Biochemist: An arginine on one of the target's helices faces acidic side chains on the binder. What are these two proteins?

The target, an antibiotic biosynthesis monooxygenase from a Caulobacteraceae bacterium: MAVGAVARFRCAPGAEDKVAEILTRLRGDVRKEPGNLVYDIYRSRADPSAIVVLERYRDREAVRTHAGAAYVQAFGEAVRPLLQSDIEVEILQGVGDE

The starting minibinder, 77 residues long: SFNFDDPEEFVKAILKRIKNSPSAKTFEEEFASFSEEEKEEFKRRFREILEKYNLNVQGLALAFYVVLQDVKEKFAQ

Computed backbone of the complex, before any changes:
């Protein structure tokens, strides 16, 4: 069963472009994962400090593989000083074929 | 650090790390509904993941979801 996730990054003032850059580099690695189906990065129109990532993985094993990837850890360390608060994650369950 | 023998304290520490995540409330409720045996199995599986990987906040939330489902499947048999 596919697993969806929404991740919200609340950037420190002035850090938004740098966070987007770091996320764009991460996206290149994540999209190479056989189990990653979606990794799309957006700026929030309502909150200029926020960057939102929409994610979808083929199954739980794909999620486990993604979470453990060394480049995901490296990303977390690089982005942490640029955020106002911890990453906010919502896990989603597909409807029907999702 | 998540070095607790008590599954309740172990999970409390993880939930604190992901407290800003919308799914954290649902995770807490699901864990609270587990039997003592299910809670011990949750801790055992999550600890194995933590020993293998260095998870960030997103990774902790994703792993929490995965382990919740794995435990549910094991005890539904």
């Amino acid at each position: 069963m596919a697993v969806g996730a929404v991740a919200r990054f609340r950037c420190a003032p002035g850090a938004e472009d740098k966070v987007a850059e770091i996320l764009t580099r991460l996206r290149g690695d994540v999209r190479k994962e056989p189990g990653n189906l979606v990794y799309d990065i957006y700026r929030s129109r309502a909150d200029p400090s926020a960057i939102v990532v929409l994610e979808r993985y083929r199954d739980r094993e794909a999620v486990r593989t993604h979470a453990g990837a060394a480049y995901v850890q490296a990303f977390g360390e690089a982005v942490r000083p640029l955020l106002q608060s911890d990453i906010e994650v919502e896990i989603l369950q597909g409807v029907g074929d999702e | 650090s998540f070095n607790f023998d008590d599954p309740e304290e172990f999970v409390k520490a993880i939930l604190k790390r992901i407290k800003n995540s919308p799914s954290a409330k649902t995770f807490e409720e699901e864990f609270a509904s587990f039997s003592e045996e299910e809670k011990e199995e949750f801790k055992r599986r999550f600890r194995e993941i933590l020993e293998k990987y260095n998870l960030n906040v997103q990774g902790l939330a994703l792993a929490f979801y995965v382990v919740l489902q794995d435990v549910k499947e094991k005890f539904a048999q």

Structural biologist: That is the target's Arg60, in a site formed by helices and strands. The binder meets it mainly with helix 4, nearby loops and the start of helix 2. These structures are modeled, so every effect on binding is a prediction, not a measurement. Each trial makes replacements in the incumbent, the best binder so far.

Biochemist: What does the first trial, Y53L with Y65I, do?

Structural biologist: It ranks worse. Loop residue 53 still touches the target's Gly68. On helix 4, Tyr65 spans the target's Val3, Arg60 and Ile91, whereas isoleucine reaches only Ile91. The shorter reach may be the cost, though the replacements come together.

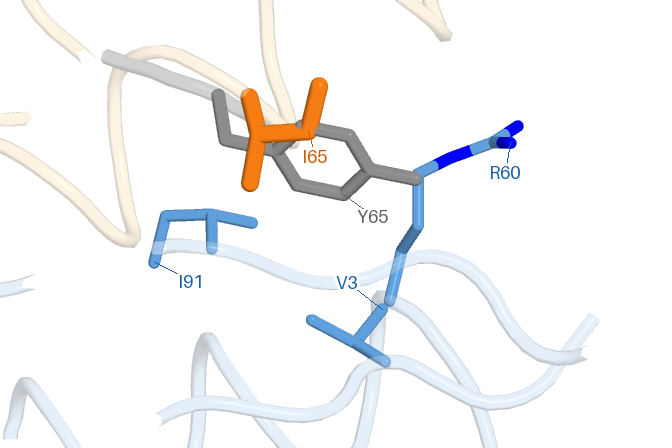
Y65I near the target's Val3, Arg60 and Ile91, with the old side chain gray, the new one orange and target residues blue. The close-ups each come from a single predicted structure, whose polar contacts are dashed; the discussion ignores those that don't recur across predictions.

Biochemist: How about N20D with D70S?

Structural biologist: The pair is predicted to be harmless, though no gain. Loop residue 20 puts a negative charge near the target's Asp86, and serine on helix 4 gives up salt bridges to Arg60 and Arg64. Both look unfavorable, so the contacts don't explain the tolerance.

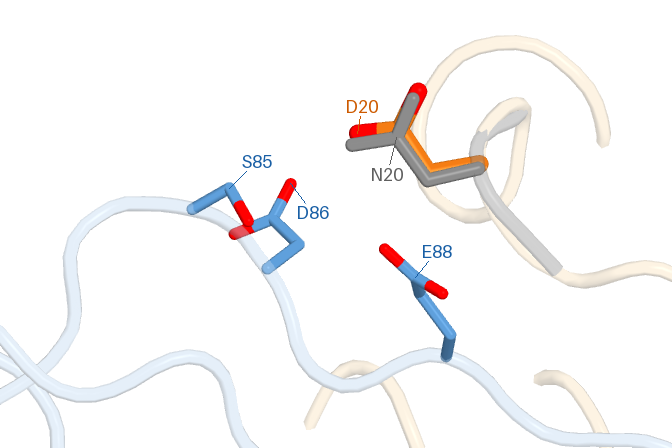
N20D beside the target's Ser85, Asp86 and Glu88.

Biochemist: And L62V with Q69Y, both on helix 4?

Structural biologist: That is a poorer predicted binder. Residue 62 keeps the target's Val63 and Ala67, and residue 69 keeps Arg60, but the binder's Phe27 leaves Ile91. Valine may fill the space less well than leucine, though neither replacement is isolated.

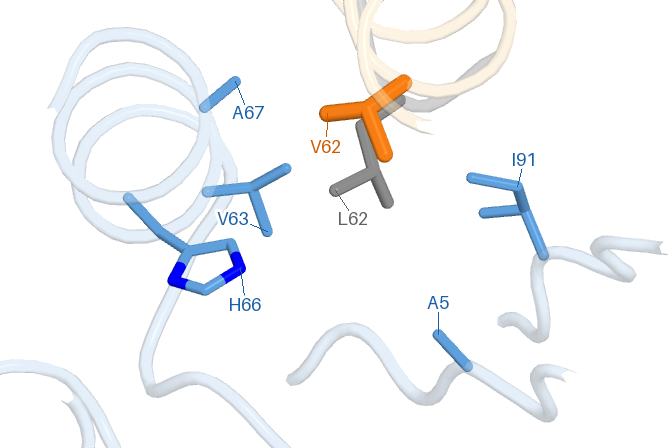
L62V among the target's Val63, His66, Ala67 and Ile91.

Biochemist: What does Y53Q do alone?

Structural biologist: It ranks about the same. Glutamine rests against the target's Gly68 as tyrosine does, so the ring seems dispensable.

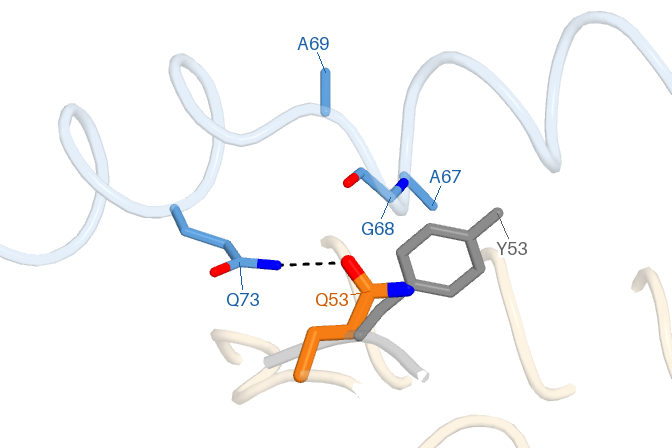
Y53Q near the target's Ala67, Gly68 and Gln73.

Biochemist: What about S23V, on helix 2?

Structural biologist: The ranking hardly moves. Serine's hydrogen bond to the target's Ile91 backbone gives way to valine's contact with Glu90 and Ile91. The binder's Ser21 gains Glu88 while Phe27 loses Ile91, so the changes may offset each other.

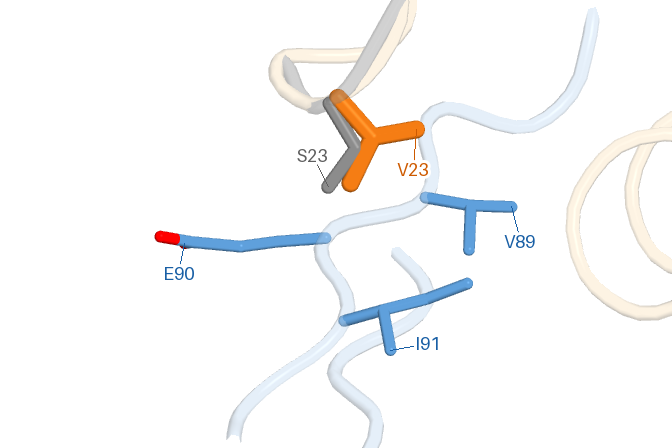
S23V against the target's Val89, Glu90 and Ile91.

Biochemist: And A61W with Q69Y?

Structural biologist: They rank far worse. Ala61, on helix 4, sits against the target's Val89, but tryptophan finds no stable partner, and the binder's Pro22 and Val57 lose contacts too. Tyr69 still meets Arg60. I suspect the indole is too bulky, without being able to clear the tyrosine.

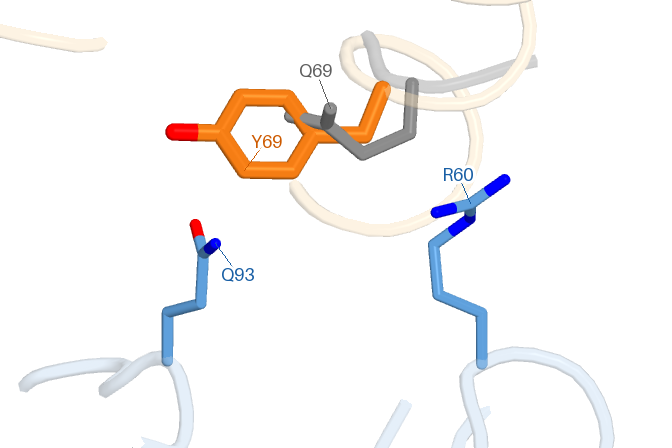
Q69Y beside the target's Arg60 and Gln93.

Biochemist: What happens with Q58Y on helix 4?

Structural biologist: It is a far better predicted binder and becomes the incumbent. Glutamine hydrogen-bonds to the target's Glu55 and touches Val89. Tyrosine keeps both, adds a hydrogen bond to His66, and nestles against Ala7, Val72 and Ile87. It appears to suit a largely nonpolar pocket that offers polar partners for its hydroxyl.

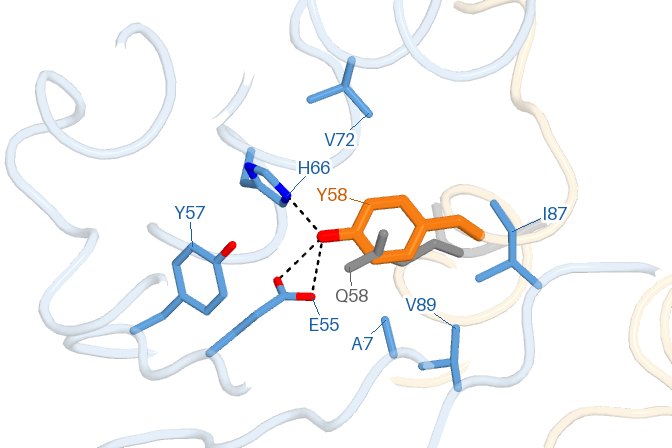
Q58Y among the target's Ala7, Glu55, His66, Val72, Ile87 and Val89.

Biochemist: How does Y58D compare?

Structural biologist: It ranks far worse. Aspartate loses both hydrogen bonds and, of the nonpolar contacts, keeps only the target's Val89. It also brings a negative charge near Glu55, probably adding repulsion to an underfilled pocket.

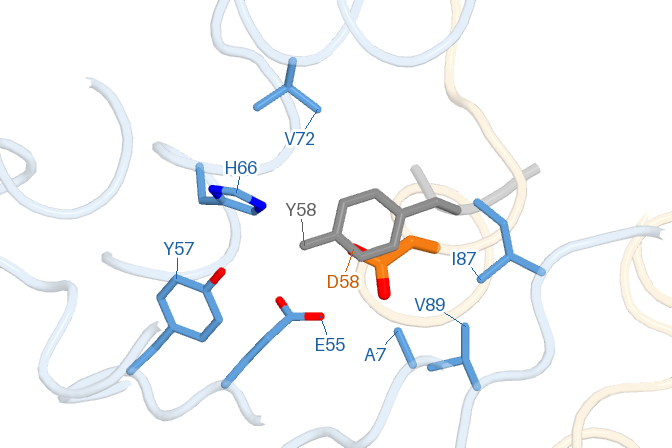
Y58D near the target's Glu55, His66 and Val89.

Biochemist: What of S21W with Y53N, both in loops?

Structural biologist: Together they are predicted to be very harmful. Trp21 retains the hydrogen bond to the target's Val89 backbone and adds contact with Ile91, but the binder's Ser23 loses its own backbone bond to Val89. Asn53 only grazes Gly68. The indole may disturb the pairing along that strand.

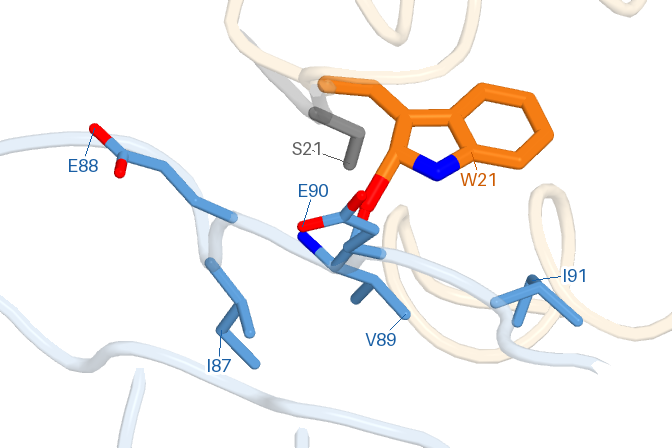
S21W along the target's Glu88, Val89 and Ile91.

Biochemist: And P22Y with Y58T?

Structural biologist: That gives a much poorer predicted binder. The loop's Pro22 lies along the target's Glu88, Val89 and Glu90, while tyrosine keeps only Glu90. Thr58 just brushes the pocket and makes neither hydrogen bond. Either loss could matter, and new contacts elsewhere don't compensate.

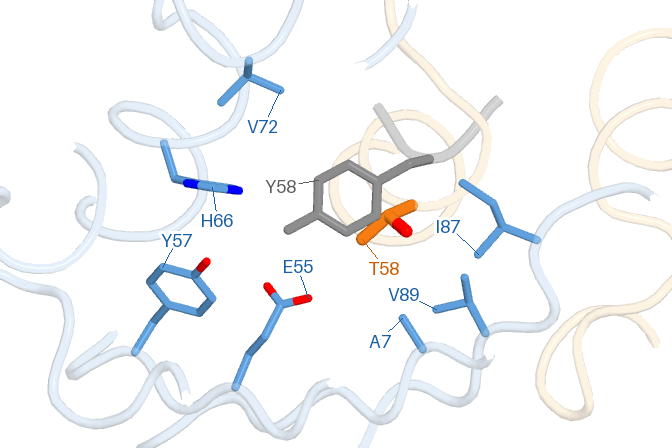
Y58T facing the target's Ala7, Glu55, Ile87 and Val89.

Biochemist: How does S23N fare?

Structural biologist: It ranks worse. Asparagine still hydrogen-bonds to the target's Ile91 backbone and gains contact with Glu90, but the backbone bond to Val89 goes, and the binder's Pro22 and Phe27 lose contacts. Valine is tolerated in the earlier design, so asparagine's particular shape, or the changed incumbent, may be responsible.

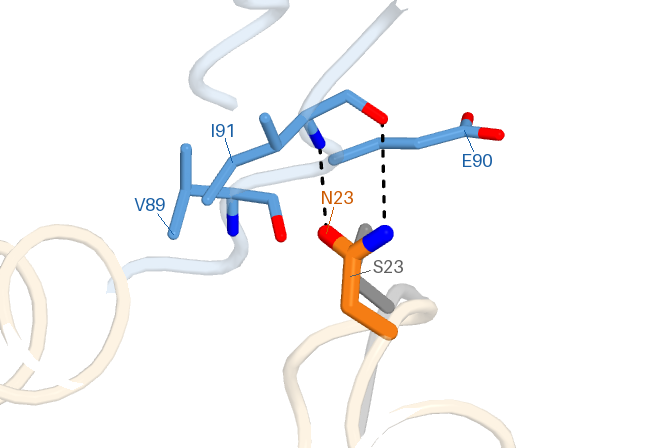
S23N beside the target's Val89, Glu90 and Ile91.

Biochemist: What about Y53N with L62I?

Structural biologist: The combination is predicted to be harmful. Asn53 trades the target's Gly68 for a hydrogen bond to Gln73, and Ile62 keeps Val63 and Ala67. Meanwhile the binder's Asn56 loses its bond to the Val72 backbone, and Val66 leaves Val63. Like valine, isoleucine branches near the backbone and may seat the helix differently, but that is only an inference.

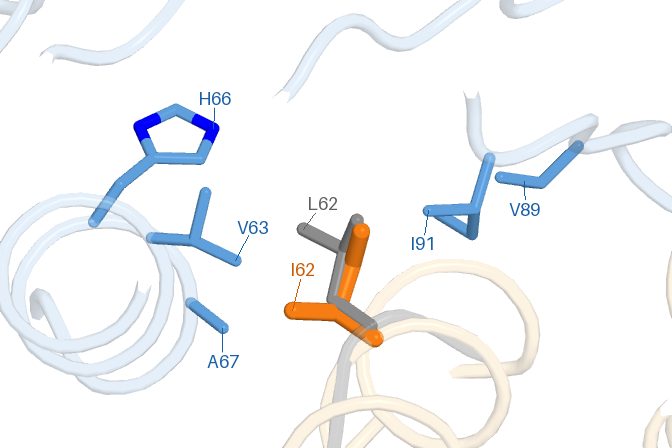
L62I near the target's Val63, His66 and Ala67.

Biochemist: And Y53T with A63F?

Structural biologist: This design ranks better, and both replacements join Tyr58 in the incumbent. The binder's Ala63, on helix 4, has no lasting target contact, whereas phenylalanine lies across Arg64, Ala67 and Gly68. Thr53 touches Gln73 instead of Gly68. The ring plausibly covers more of the target's helix, though the credit belongs to the pair.

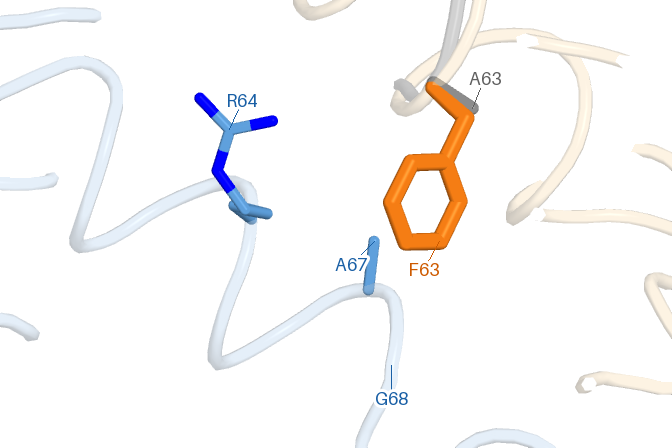
A63F against the target's Arg64, Ala67 and Gly68.

Biochemist: What do Y65H and D70L do?

Structural biologist: They rank far worse. Histidine keeps the target's Ile91 but loses Val3. Leu70 escapes the like charge of Glu61 and touches Arg60, but forfeits the salt bridges to Arg60 and Arg64. Since the earlier Ser70 design tolerates that loss, I suspect the smaller ring at 65 or leucine itself.

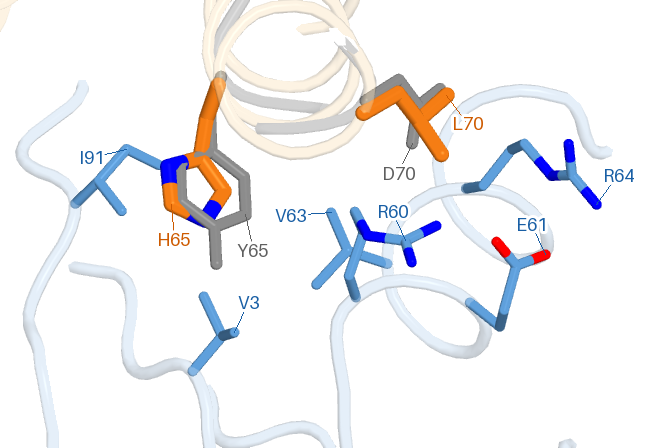
Y65H and D70L near the target's Val3, Arg60, Arg64 and Ile91.

Biochemist: How about Y65I with V66W?

Structural biologist: The result is a far poorer predicted binder. Ile65 loses the target's Val3 and scarcely reaches Ile91. Its neighbor Trp66 picks up both, keeping Arg60 and Val63 but dropping Arg64. The binder's Pro22 and Ser23 lose their contacts with Val89, suggesting that the relocated bulk shifts the binder.

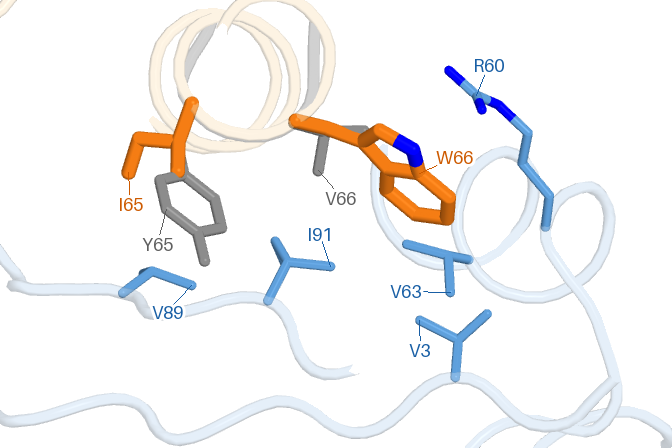
V66W and Y65I near the target's Val3, Arg60, Val63 and Ile91, with the old binder laid onto the new pose.

Biochemist: And F27W, on helix 2?

Structural biologist: It is predicted to be harmful. Either ring touches the target's Ile91, but with tryptophan the binder's Ser23 loses its backbone bond to Val89. The extra bulk finds no new partner and may nudge that segment away.

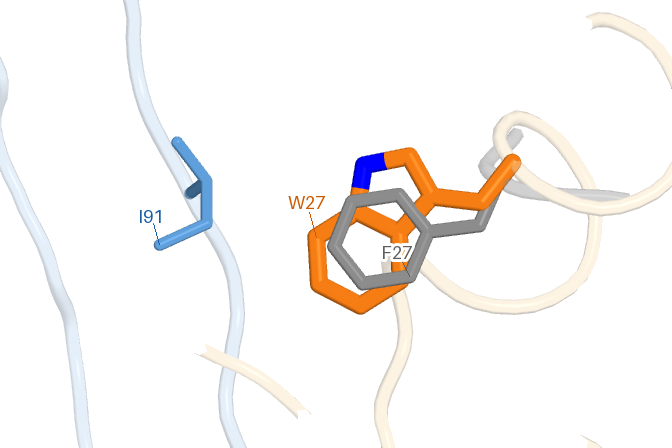
F27W beside the target's Ile91.

Biochemist: What does Y58N do?

Structural biologist: It ranks far worse. Asparagine touches the target's Ile87 and Val89 but loses Ala7, Val72 and the hydrogen bonds to Glu55 and His66. It is uncharged, so short reach seems damaging even without repulsion.

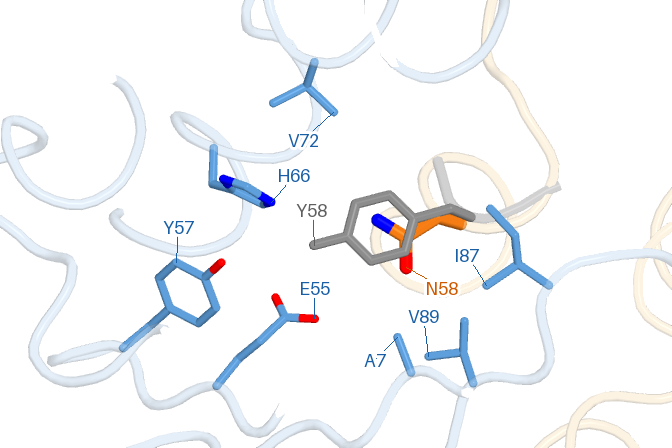
Y58N among the target's Glu55, His66, Ile87 and Val89.

Biochemist: Which design is best overall?

Structural biologist: The one carrying Q58Y, Y53T and A63F. It ranks far better than the start, and its interface is predicted with confidence.

Its sequence: SFNFDDPEEFVKAILKRIKNSPSAKTFEEEFASFSEEEKEEFKRRFREILEKTNLNVYGLALFFYVVLQDVKEKFAQ

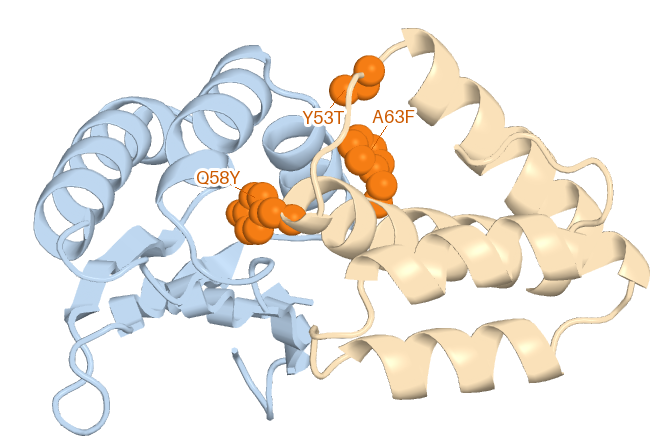
The final complex, with the target pale blue, the binder pale orange and the side chains that differ from the start as orange spheres.

Biochemist: So what does this target want from a binder?

Structural biologist: Above all, the predictions favor tyrosine at binder position 58, filling the pocket by the target's Ala7, Val72 and Ile87 while hydrogen-bonding to Glu55 and His66. Short or acidic side chains there fare badly. They also favor Phe63 against the target's helix, together with Thr53, although position 53 tolerates glutamine too.

Along the target's strand from Glu88 to Ile91, they favor keeping the binder's Ser21, Pro22 and Ser23 with their backbone hydrogen bonds, and phenylalanine over tryptophan at 27. On helix 4, they lean toward a small Ala61, Leu62, aromatic Tyr65 and compact Val66, though that evidence comes from paired replacements. The binder's Asp70 and Glu73 complement Arg60, but Asp70's salt bridges appear dispensable. Avoid bulk where a residue already fits closely: every design with a new tryptophan ranks worse, even when it adds contacts.